An arginine set between two serines in a loop was the most distinctive residue of this site on the target, a Roadblock/LAMTOR2 domain-containing protein. Its neighbours were mostly small or polar, and the loop led into a helix that mixed acidic and hydrophobic side chains. The binder was an antibody Fv.

Target sequence: MAQVTSIANEEIETLLSRLQTKQTVQSVLVLERQTGSIIRSSGSIASRSNEDLVTEYAGMVWNFLKSAEDLVNGMNEDDALKLLRVRTKMHELCIVPDPKFLLIVIHDTPQA

Starting Fv: VH: QITLKESGPTLVKPTQTLTLTCTFSGFSSSYIFVRLSWIRQPPGKALEWLASIGYINRQYYNPSLKSRLTVTKDTSKNQVVLTMTNMDPVDTATYYCARQLTNAFDYWGQGTLVTVSS VL: DIQMTQSPSSLSTSVGDRVTITCRASQDISIELAWYQQKPGKAPKLLIYDATKLQSGVASRFSGSGSGTDFTFTISSLQPEDVATYFCQQSDLRPLTFGQGTKLEIK

Structure prediction before any mutation:
């Protein structure tokens, strides 16, 4: 799994450290904003035995995010997507866009 | 409620082919991070991972046994089938079906003891 | 293949004691390690995943620590129902491999 790992940001490392302490967080992915390339991964998804799954998953999230951004921008050109949550029966997917990175957190579905 | 149950023969003669079926319920086998796995445990010995089958019928095999193993899934019946050829007395073990969520085996069937002898 | 070596192979101790079991991987597996409990005649039960995370429904006296190649499983205060064999499993590289187990008994 080749990454542009020499460009790791202190902000990313701090965020990953905080997320790693939470029992409900199963996996974290950080994608490069412009390319969708995986910069960092942690948790079960980071396993070398999941390389095929994580690449496919990142691609699905990337494509979905583009559609969600189009919706927000289409409703108001001056608006921007800040947070996208997808709650399923099994898990919750939390997607946080940033000008430099895309943070994807997979965690247990919280009680509403 | 998540359940898994193994079924198949408990006695097999050397050289015969073993076929085991895992029937599961309570979760979707079409979720990208879910795999159904076969794991065996010879009496008094460590567990050995055999094979997994996942999301779009991706198959994963233990390389040491790959030539003898086939795993298939029928999503409509909630079943996973393991076929293991050329059985030998050393293959005597309890065979488990387990749900693999990403990489950990969080739910297991009760297991079925398969004895290989004349 | 990644070999998992557990220590000790068996352990006998008293109710209320702290129990520590170690697991060593033959190569760096980051945090991709799980701990299981197996009682006689029963299927394994997942206790700890990703080295430190407690599986839902598992008692808080069970804990895990470590990363890389050296991992530790701890029972803070042994209970009678904890008599079992405990084993680790690396979840990093296929084939997924298991430790030989540690048989825990009460004196």
């Amino acid at each position: 799994m080749a990454q542009v790992t020499s460009i790791a940001n202190e902000e990313i490392e701090t965020l990953l450290s905080r997320l790693q302490t939470k029992q409900t967080v199963q996996s974290v992915l950080v994608l490069e904003r412009q390319t969708g390339s995986i910069i960092r991964s942690s948790g079960s998804i980071a396993s070398r035995s999941n390389e095929d799954l994580v690449t496919e998953y990142a691609g699905m999230v990337w494509n979905f995010l583009k559609s969600a951004e189009d919706l927000v921008n289409g409703m108001n050109e001056d608006d921007a997507l800040k947070l996208l949550r997808v709650r399923t029966k099994m898990h919750e997917l939390c997607i946080v866009p940033d000008p430099k990175f895309l943070l994807i957190v997979i965690h247990d579905t919280p009680q509403a | 409620q998540i359940t898994l149950k193994e079924s198949g023969p408990t006695l097999v003669k050397p050289t015969q082919t073993l076929t085991l079926t895992c029937t599961f319920s309570g979760f979707s086998s079409s979720y990208i991070f879910v795999r159904l796995s076969w794991i065996r445990q010879p009496p008094g010995k460590a567990l050995e991972w055999l094979a997994s089958i996942g999301y779009i019928n991706r198959q994963y095999y233990n390389p040491s046994l790959k030539s003898r193993l086939t795993v298939t899934k029928d999503t409509s019946k909630n079943q996973v089938v393991l076929t293991m050829t050329n059985m030998d007395p050393v293959d005597t073990a309890t065979y488990y079906c387990a749900r693999q969520l990403t990489n950990a085996f969080d739910y297991w069937g009760q297991g079925t003891l398969v004895t290989v002898s004349s | 293949d990644i070999q998992m070596t557990q220590s000790p192979s068996s352990l006998s101790t008293s109710v209320g004691d702290r129990v520590t079991i170690t697991c060593r991987a033959s190569q760096d597996i980051s945090i991709e390690l799980a701990w299981y409990q197996q009682k006689p005649g029963k299927a394994p039960k997942l206790l700890i995943y990703d080295a430190t995370k407690l599986q839902s429904g598992v008692a808080s006296r069970f804990s895990g620590s470590g990363s890389g190649t050296d991992f530790t499983f701890t029972i803070s205060s042994l209970q009678p129902e904890d008599v079992a064999t405990y084993f680790c499993q690396q979840s990093d590289l296929r084939p997924l491999t298991f430790g030989q187990g540690t048989k825990l008994e009460i004196k």

Every structure here was computed, as was every verdict on whether a substitution helped, hurt or changed nothing; none was measured. Numbering runs sequentially along each chain. Antibody residues are labelled heavy or light, and all others belong to the target.

In the starting model, light CDR-L3 lay along the target loop at Ser47, Arg48 and Ser49. Heavy Ile32 and heavy Phe33 rested against Tyr57 in the helix, while heavy Arg58 paired with Asp52 and Glu56. Each variant was made from, and compared with, the best design up to that point, called the parent.

Light Leu93Ser was predicted to bind more loosely than the parent. The leucine, in CDR-L3, had leaned against target Arg48, whose methylene groups offer a usable hydrophobic surface despite the charged tip. Serine may have been too short and polar to cover it, but the variant could not be placed reliably on the target, so its contacts were unknown.

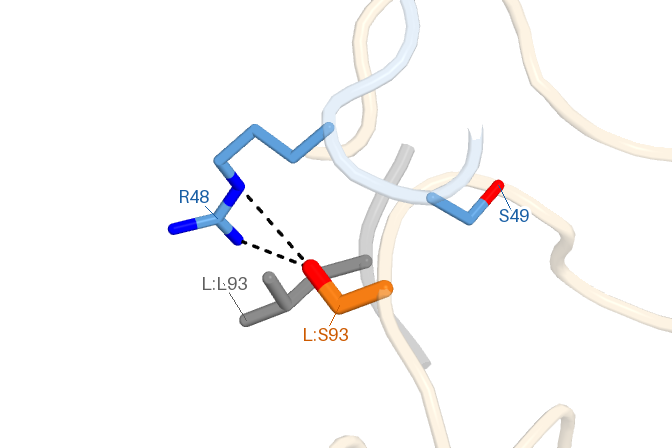
Light Leu93Ser, with the old side chain in gray, the new one in orange, and target Arg48 and Ser49 in blue. Only one of the repeated predictions is pictured each time, with dashes for its possible hydrogen bonds; only those that persist from model to model count as bonds in the text.

The light Asp92Ser variant, modelled with the target, seemed a far weaker binder. This CDR-L3 aspartate had formed a salt bridge with Arg48 and packed against it, while its main chain hydrogen-bonded to Ser47 and to the backbone of Arg48 and Ser49. No trustworthy complex emerged with serine. It could in principle make the same main-chain bonds, which suggested that the carboxylate helped hold the two loops in register.

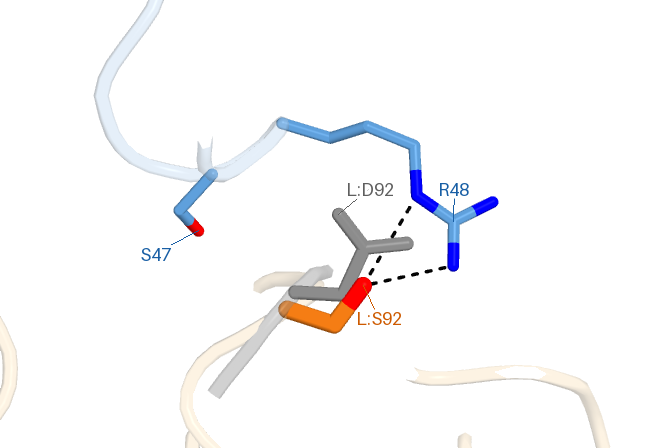
Light Asp92Ser beside target Ser47 and Arg48.

With light Lys53Tyr in place, the Fv was expected to bind about as well as the parent. The lysine, in CDR-L2, had donated a hydrogen bond to the backbone of Val25, whereas tyrosine found no lasting partner. A bond from a flexible lysine competes with water, which may explain why losing it cost so little.

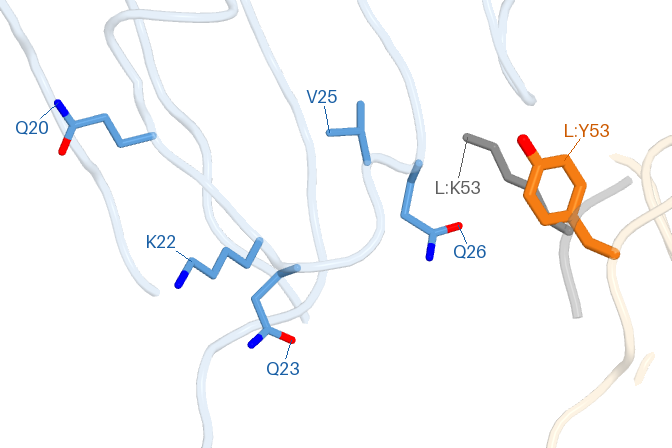
Light Lys53Tyr near target Gln23, Val25 and Gln26.

Heavy Asn103Lys was predicted to make the Fv bind less readily. The asparagine, in CDR-H3, had hydrogen-bonded to the backbone of Ser44. Lysine instead lay against Ser44 and reached the backbone of Gly43 and Ala46, while heavy Thr102 picked up a bond to the Ser44 backbone. These gains did not account for the decline. Perhaps confining a long, charged side chain cost more than the new bonds returned.

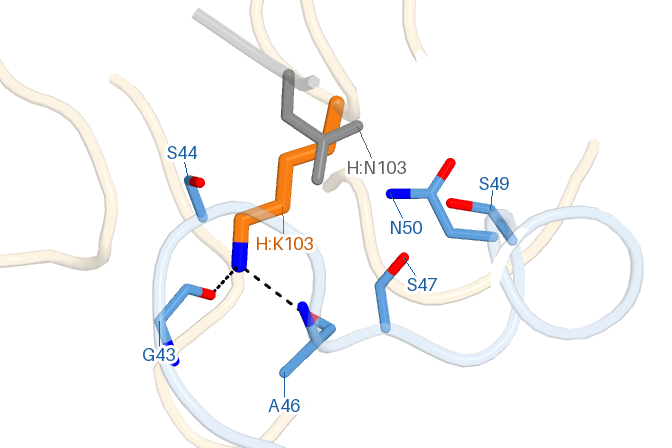
Heavy Asn103Lys with the target loop, including Gly43, Ser44, Ala46 and Asn50.

Light Asp92Thr came out of the prediction as probably looser than the parent. Threonine offered a hydroxyl, but no charge to replace the aspartate's pairing with Arg48. The setback was smaller than with serine, and without a dependable model of either complex that difference stayed unexplained.

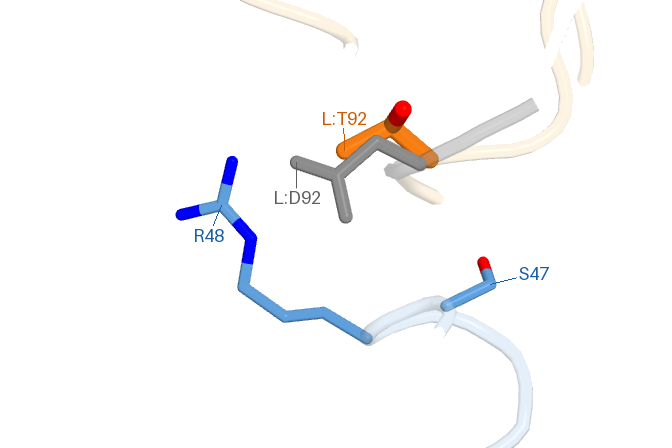
Light Asp92Thr next to target Ser47 and Arg48.

In the modelling, light Asp92Leu appeared to be a much weaker binder. Leucine roughly resembles aspartate in its branched shape but cannot form a salt bridge with Arg48. Its placement on the target was uncertain, though the result implied that filling the space was not enough.

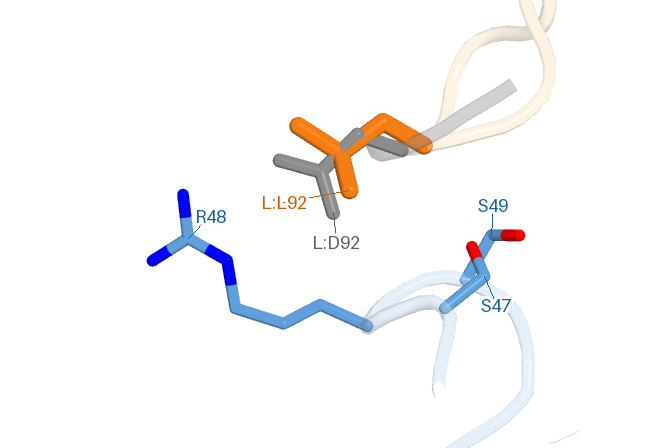
Light Asp92Leu alongside target Ser47, Arg48 and Ser49.

With light Lys53Leu, predicted binding stayed about level. Leucine could not keep the side-chain hydrogen bond to Val25 and made no consistent contact of its own. As with tyrosine, the interface apparently managed without a positive charge here.

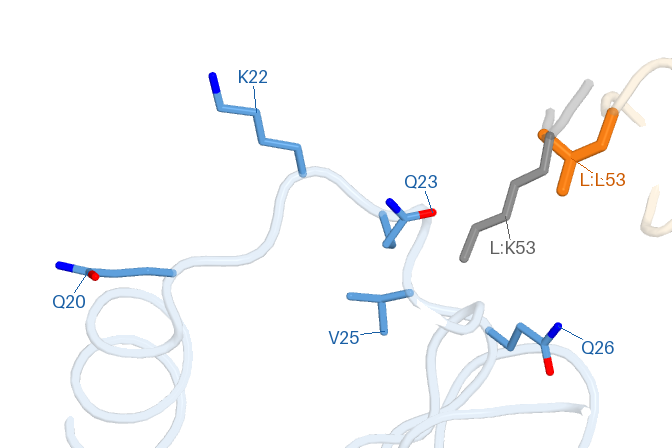
Light Lys53Leu near target Lys22, Gln23 and Val25.

Given heavy Arg99Trp, the Fv was computed to bind far less readily. This arginine, at the base of CDR-H3, had only grazed Met90, and the tryptophan variant yielded no convincing bound arrangement. Direct contacts therefore did not explain so large a loss. One possibility was that the arginine supported the shape of CDR-H3 in a way the bulky ring could not.

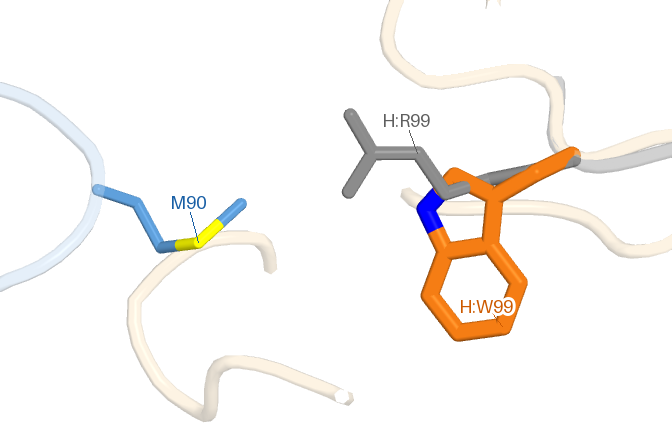
Heavy Arg99Trp laid onto the parent's pose, with target Met90.

Heavy Arg99Val was also predicted to be far looser than the parent. Again there was only a faint contact with Met90 to lose, and no reliable complex to inspect. Since a small hydrophobic residue fared badly just as a large one had, excess bulk alone was a poor explanation. The arginine's own charge or hydrogen bonding more likely mattered, perhaps within the antibody.

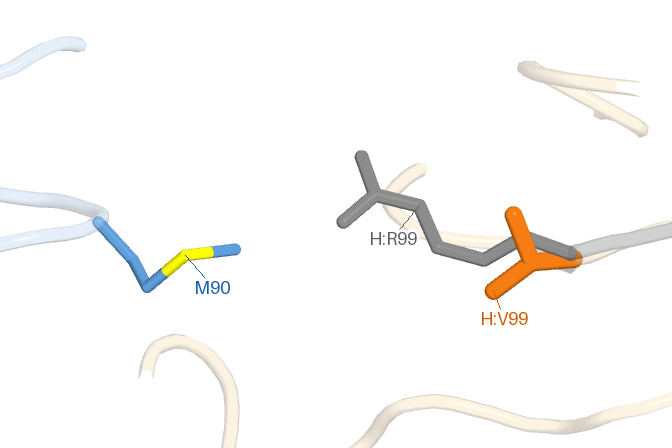
Heavy Arg99Val superimposed on the parent's pose, near target Met90.

The light Arg94Leu variant seemed no different as a binder when modelled. The CDR-L3 arginine had packed against Ser49 and hydrogen-bonded to its backbone, and leucine kept just the packing. Either that bond contributed little, or the hydrophobic side chain made up for it.

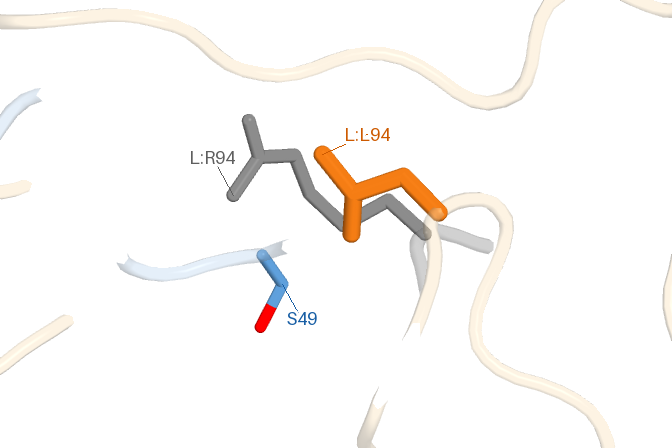
Light Arg94Leu beside target Ser49.

With light Asp28Gln in place, the computed binding was much the same. The aspartate, in CDR-L1, had merely brushed Arg48, and in the variant this position hydrogen-bonded to it through the main chain. Such a bond does not require glutamine, and the lost carboxylate had formed no salt bridge with the target, so probably little of value changed.

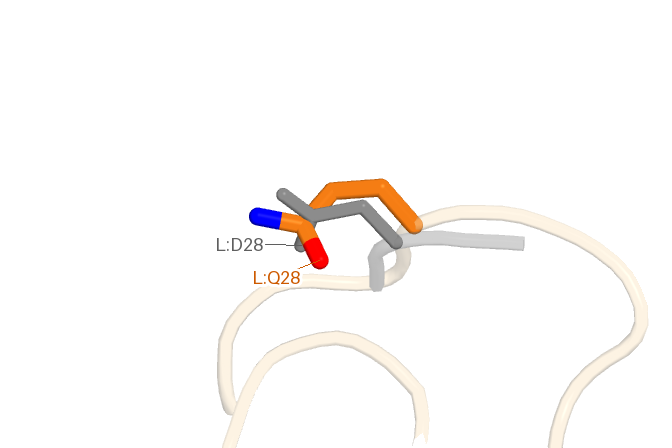
Light Asp28Gln, with no target residue close enough to be drawn.

Light Asp92Phe left the Fv binding much less readily, according to the prediction. An aromatic ring can stack against arginine, but no credible complex suggested that it did so with Arg48. Small polar, aliphatic and aromatic replacements had all fallen short, and their shared inability to form the salt bridge was the simplest explanation.

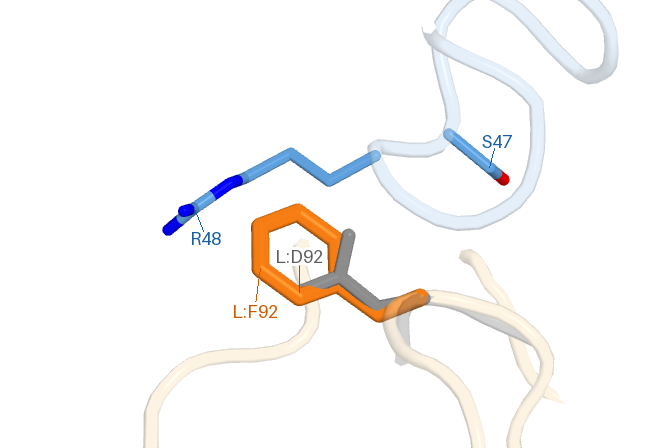
Light Asp92Phe with target Ser47 and Arg48.

Light Lys53Met was predicted to be practically indistinguishable from the parent. Methionine kept much of lysine's length and flexibility, but gave up the bond to Val25 and only skimmed Thr24. Together with tyrosine and leucine, it pointed to a forgiving position at the rim. No substitution had been kept so far, and the starting design remained the parent.

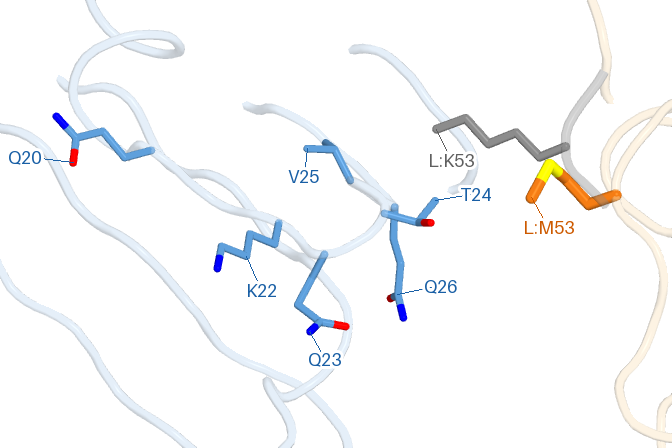
Light Lys53Met near target Gln23, Thr24 and Val25.

The heavy Tyr55Arg variant, modelled in complex, appeared to be a stronger binder. The tyrosine, in CDR-H2, had hardly reached Glu56 on the target helix, whereas arginine formed a salt bridge with it. Heavy Arg58 lost its own bridge to Glu56, and light Ile31 came to rest against Gly43. The glutamate had thus changed partners, and the gain may have come from a better-placed pairing or from more positive charge facing the acidic patch. This variant became the parent.

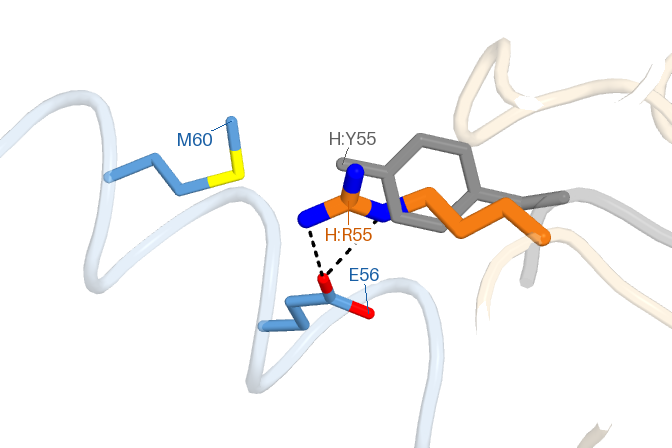
Heavy Tyr55Arg with target Glu56 and Met60.

With heavy Arg55Glu in place, the Fv was expected to bind worse than this new parent. The salt bridge gave way to a carboxylate close to that of Glu56. Heavy Arg58 regained its bridge to Glu56 but stopped packing against Asp52. Repulsion between like charges was the likely cost, consistent with arginine also outdoing neutral tyrosine. Heavy Arg55 was retained.

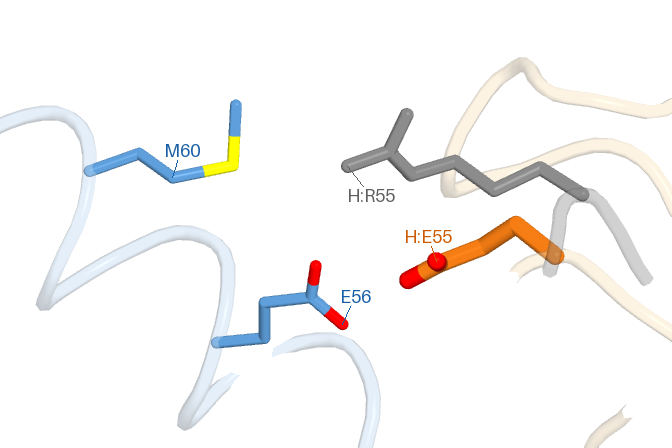
Heavy Arg55Glu with target Glu56 and Met60.

After heavy Leu101Val, the Fv was predicted to bind as before. This CDR-H3 leucine had touched His91 in the starting model, but had no persistent target contact in the current parent, and neither did valine. Around Ser44, light Glu32 gained packing while heavy Thr102 lost it, and light Asp50 lost its hydrogen bond. The reshuffle brought no clear benefit, and leucine stayed.

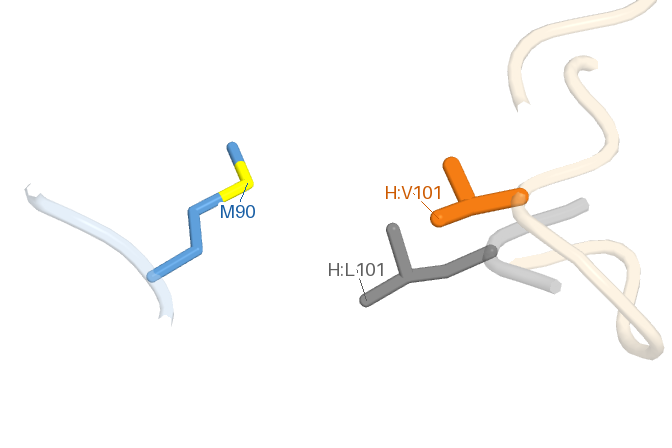
Heavy Leu101Val near target Met90.

Light Glu32Tyr was computed to bind more tightly than the parent. The glutamate, in CDR-L1, had engaged only Ser47, through packing and a hydrogen bond to its backbone. Tyrosine preserved both, added a bond to the backbone of Gly43, and lay across Ser44 and Ala46. Small residues leave a loop's main chain accessible, which plausibly suited a flat ring tipped with a hydroxyl better than a carboxylate with no positive partner.

Elsewhere, heavy Phe33 now touched Val54, heavy Thr102 touched Ile45, and heavy Arg58 recovered its bridge to Glu56. Light Ile31 left Gly43, and light Ser91 and light Asp92 lost their main-chain bonds to Ser47. Some of the benefit may therefore have come from a wider settling of the interface. The substitution was carried forward alongside heavy Arg55.

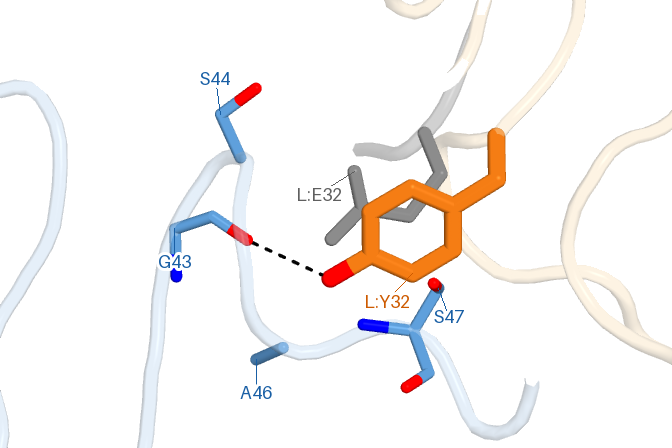
Light Glu32Tyr with target Gly43, Ser44, Ala46 and Ser47.

The modelled heavy Ile32Leu variant seemed neither stronger nor weaker than that parent. In CDR-H1, leucine kept the isoleucine's packing against Glu56 and Tyr57 and also reached Leu53. However, heavy Phe33 lost touch with Val54, and heavy Arg35 lost both its packing against Leu53 and its bond to the Ser49 backbone. Gains and losses apparently cancelled, and isoleucine was kept.

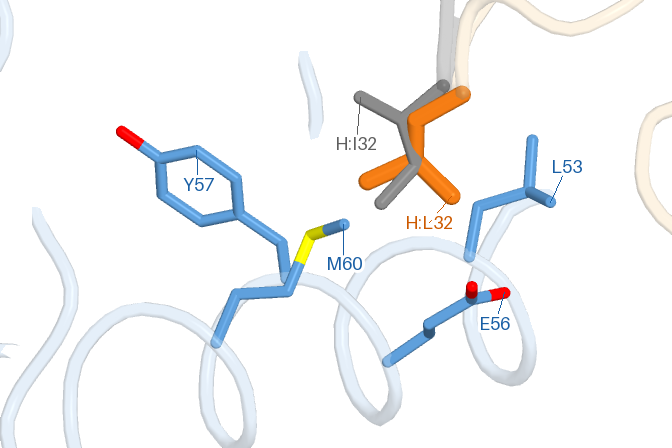
Heavy Ile32Leu with target Leu53, Glu56, Tyr57 and Met60.

The best design overall was heavy Tyr55Arg/light Glu32Tyr. It was predicted to bind far better than the starting Fv, with moderate confidence in the modelled interface.

Final Fv: VH: QITLKESGPTLVKPTQTLTLTCTFSGFSSSYIFVRLSWIRQPPGKALEWLASIGRINRQYYNPSLKSRLTVTKDTSKNQVVLTMTNMDPVDTATYYCARQLTNAFDYWGQGTLVTVSS VL: DIQMTQSPSSLSTSVGDRVTITCRASQDISIYLAWYQQKPGKAPKLLIYDATKLQSGVASRFSGSGSGTDFTFTISSLQPEDVATYFCQQSDLRPLTFGQGTKLEIK

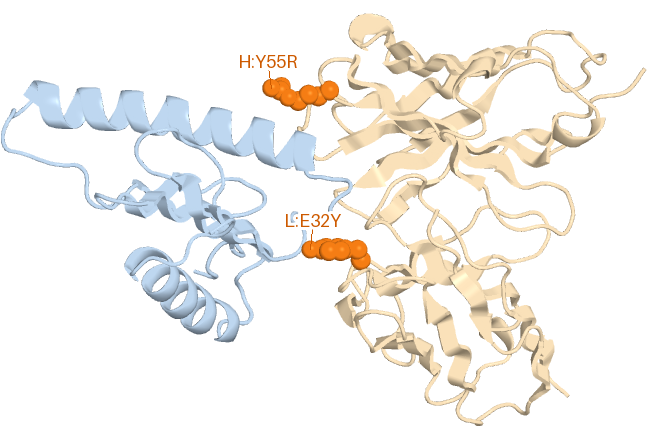
The whole final complex, with the target in pale blue, the Fv in pale orange, and the side chains of heavy Tyr55Arg/light Glu32Tyr as orange spheres.

Taken together, the predictions favored a binder that held both the loop and the adjoining helix. On the loop, that meant light Asp92 pairing with Arg48, a hydrophobic light Leu93 beside it, and light Tyr32 covering the stretch from Gly43 to Ser47. Heavy Asn103, short and neutral, was preferred to lysine. On the helix, they favored positive charge at heavy 55, opposite Glu56. Heavy Arg58 and heavy Tyr60 at Asp52, heavy Arg35 at Ser49 and Asn50, and heavy Phe33 on the hydrophobic surface around Tyr57 also carried the modelled interface, although none was varied.

Light 28, light 53, light 94, heavy 32 and heavy 101 tolerated the substitutions tried without improving. The predictions argued against removing the carboxylate at light 92, shrinking light 93 to serine, placing an acid opposite Glu56, or putting a hydrophobic residue in place of heavy Arg99, however little of the target it appeared to touch.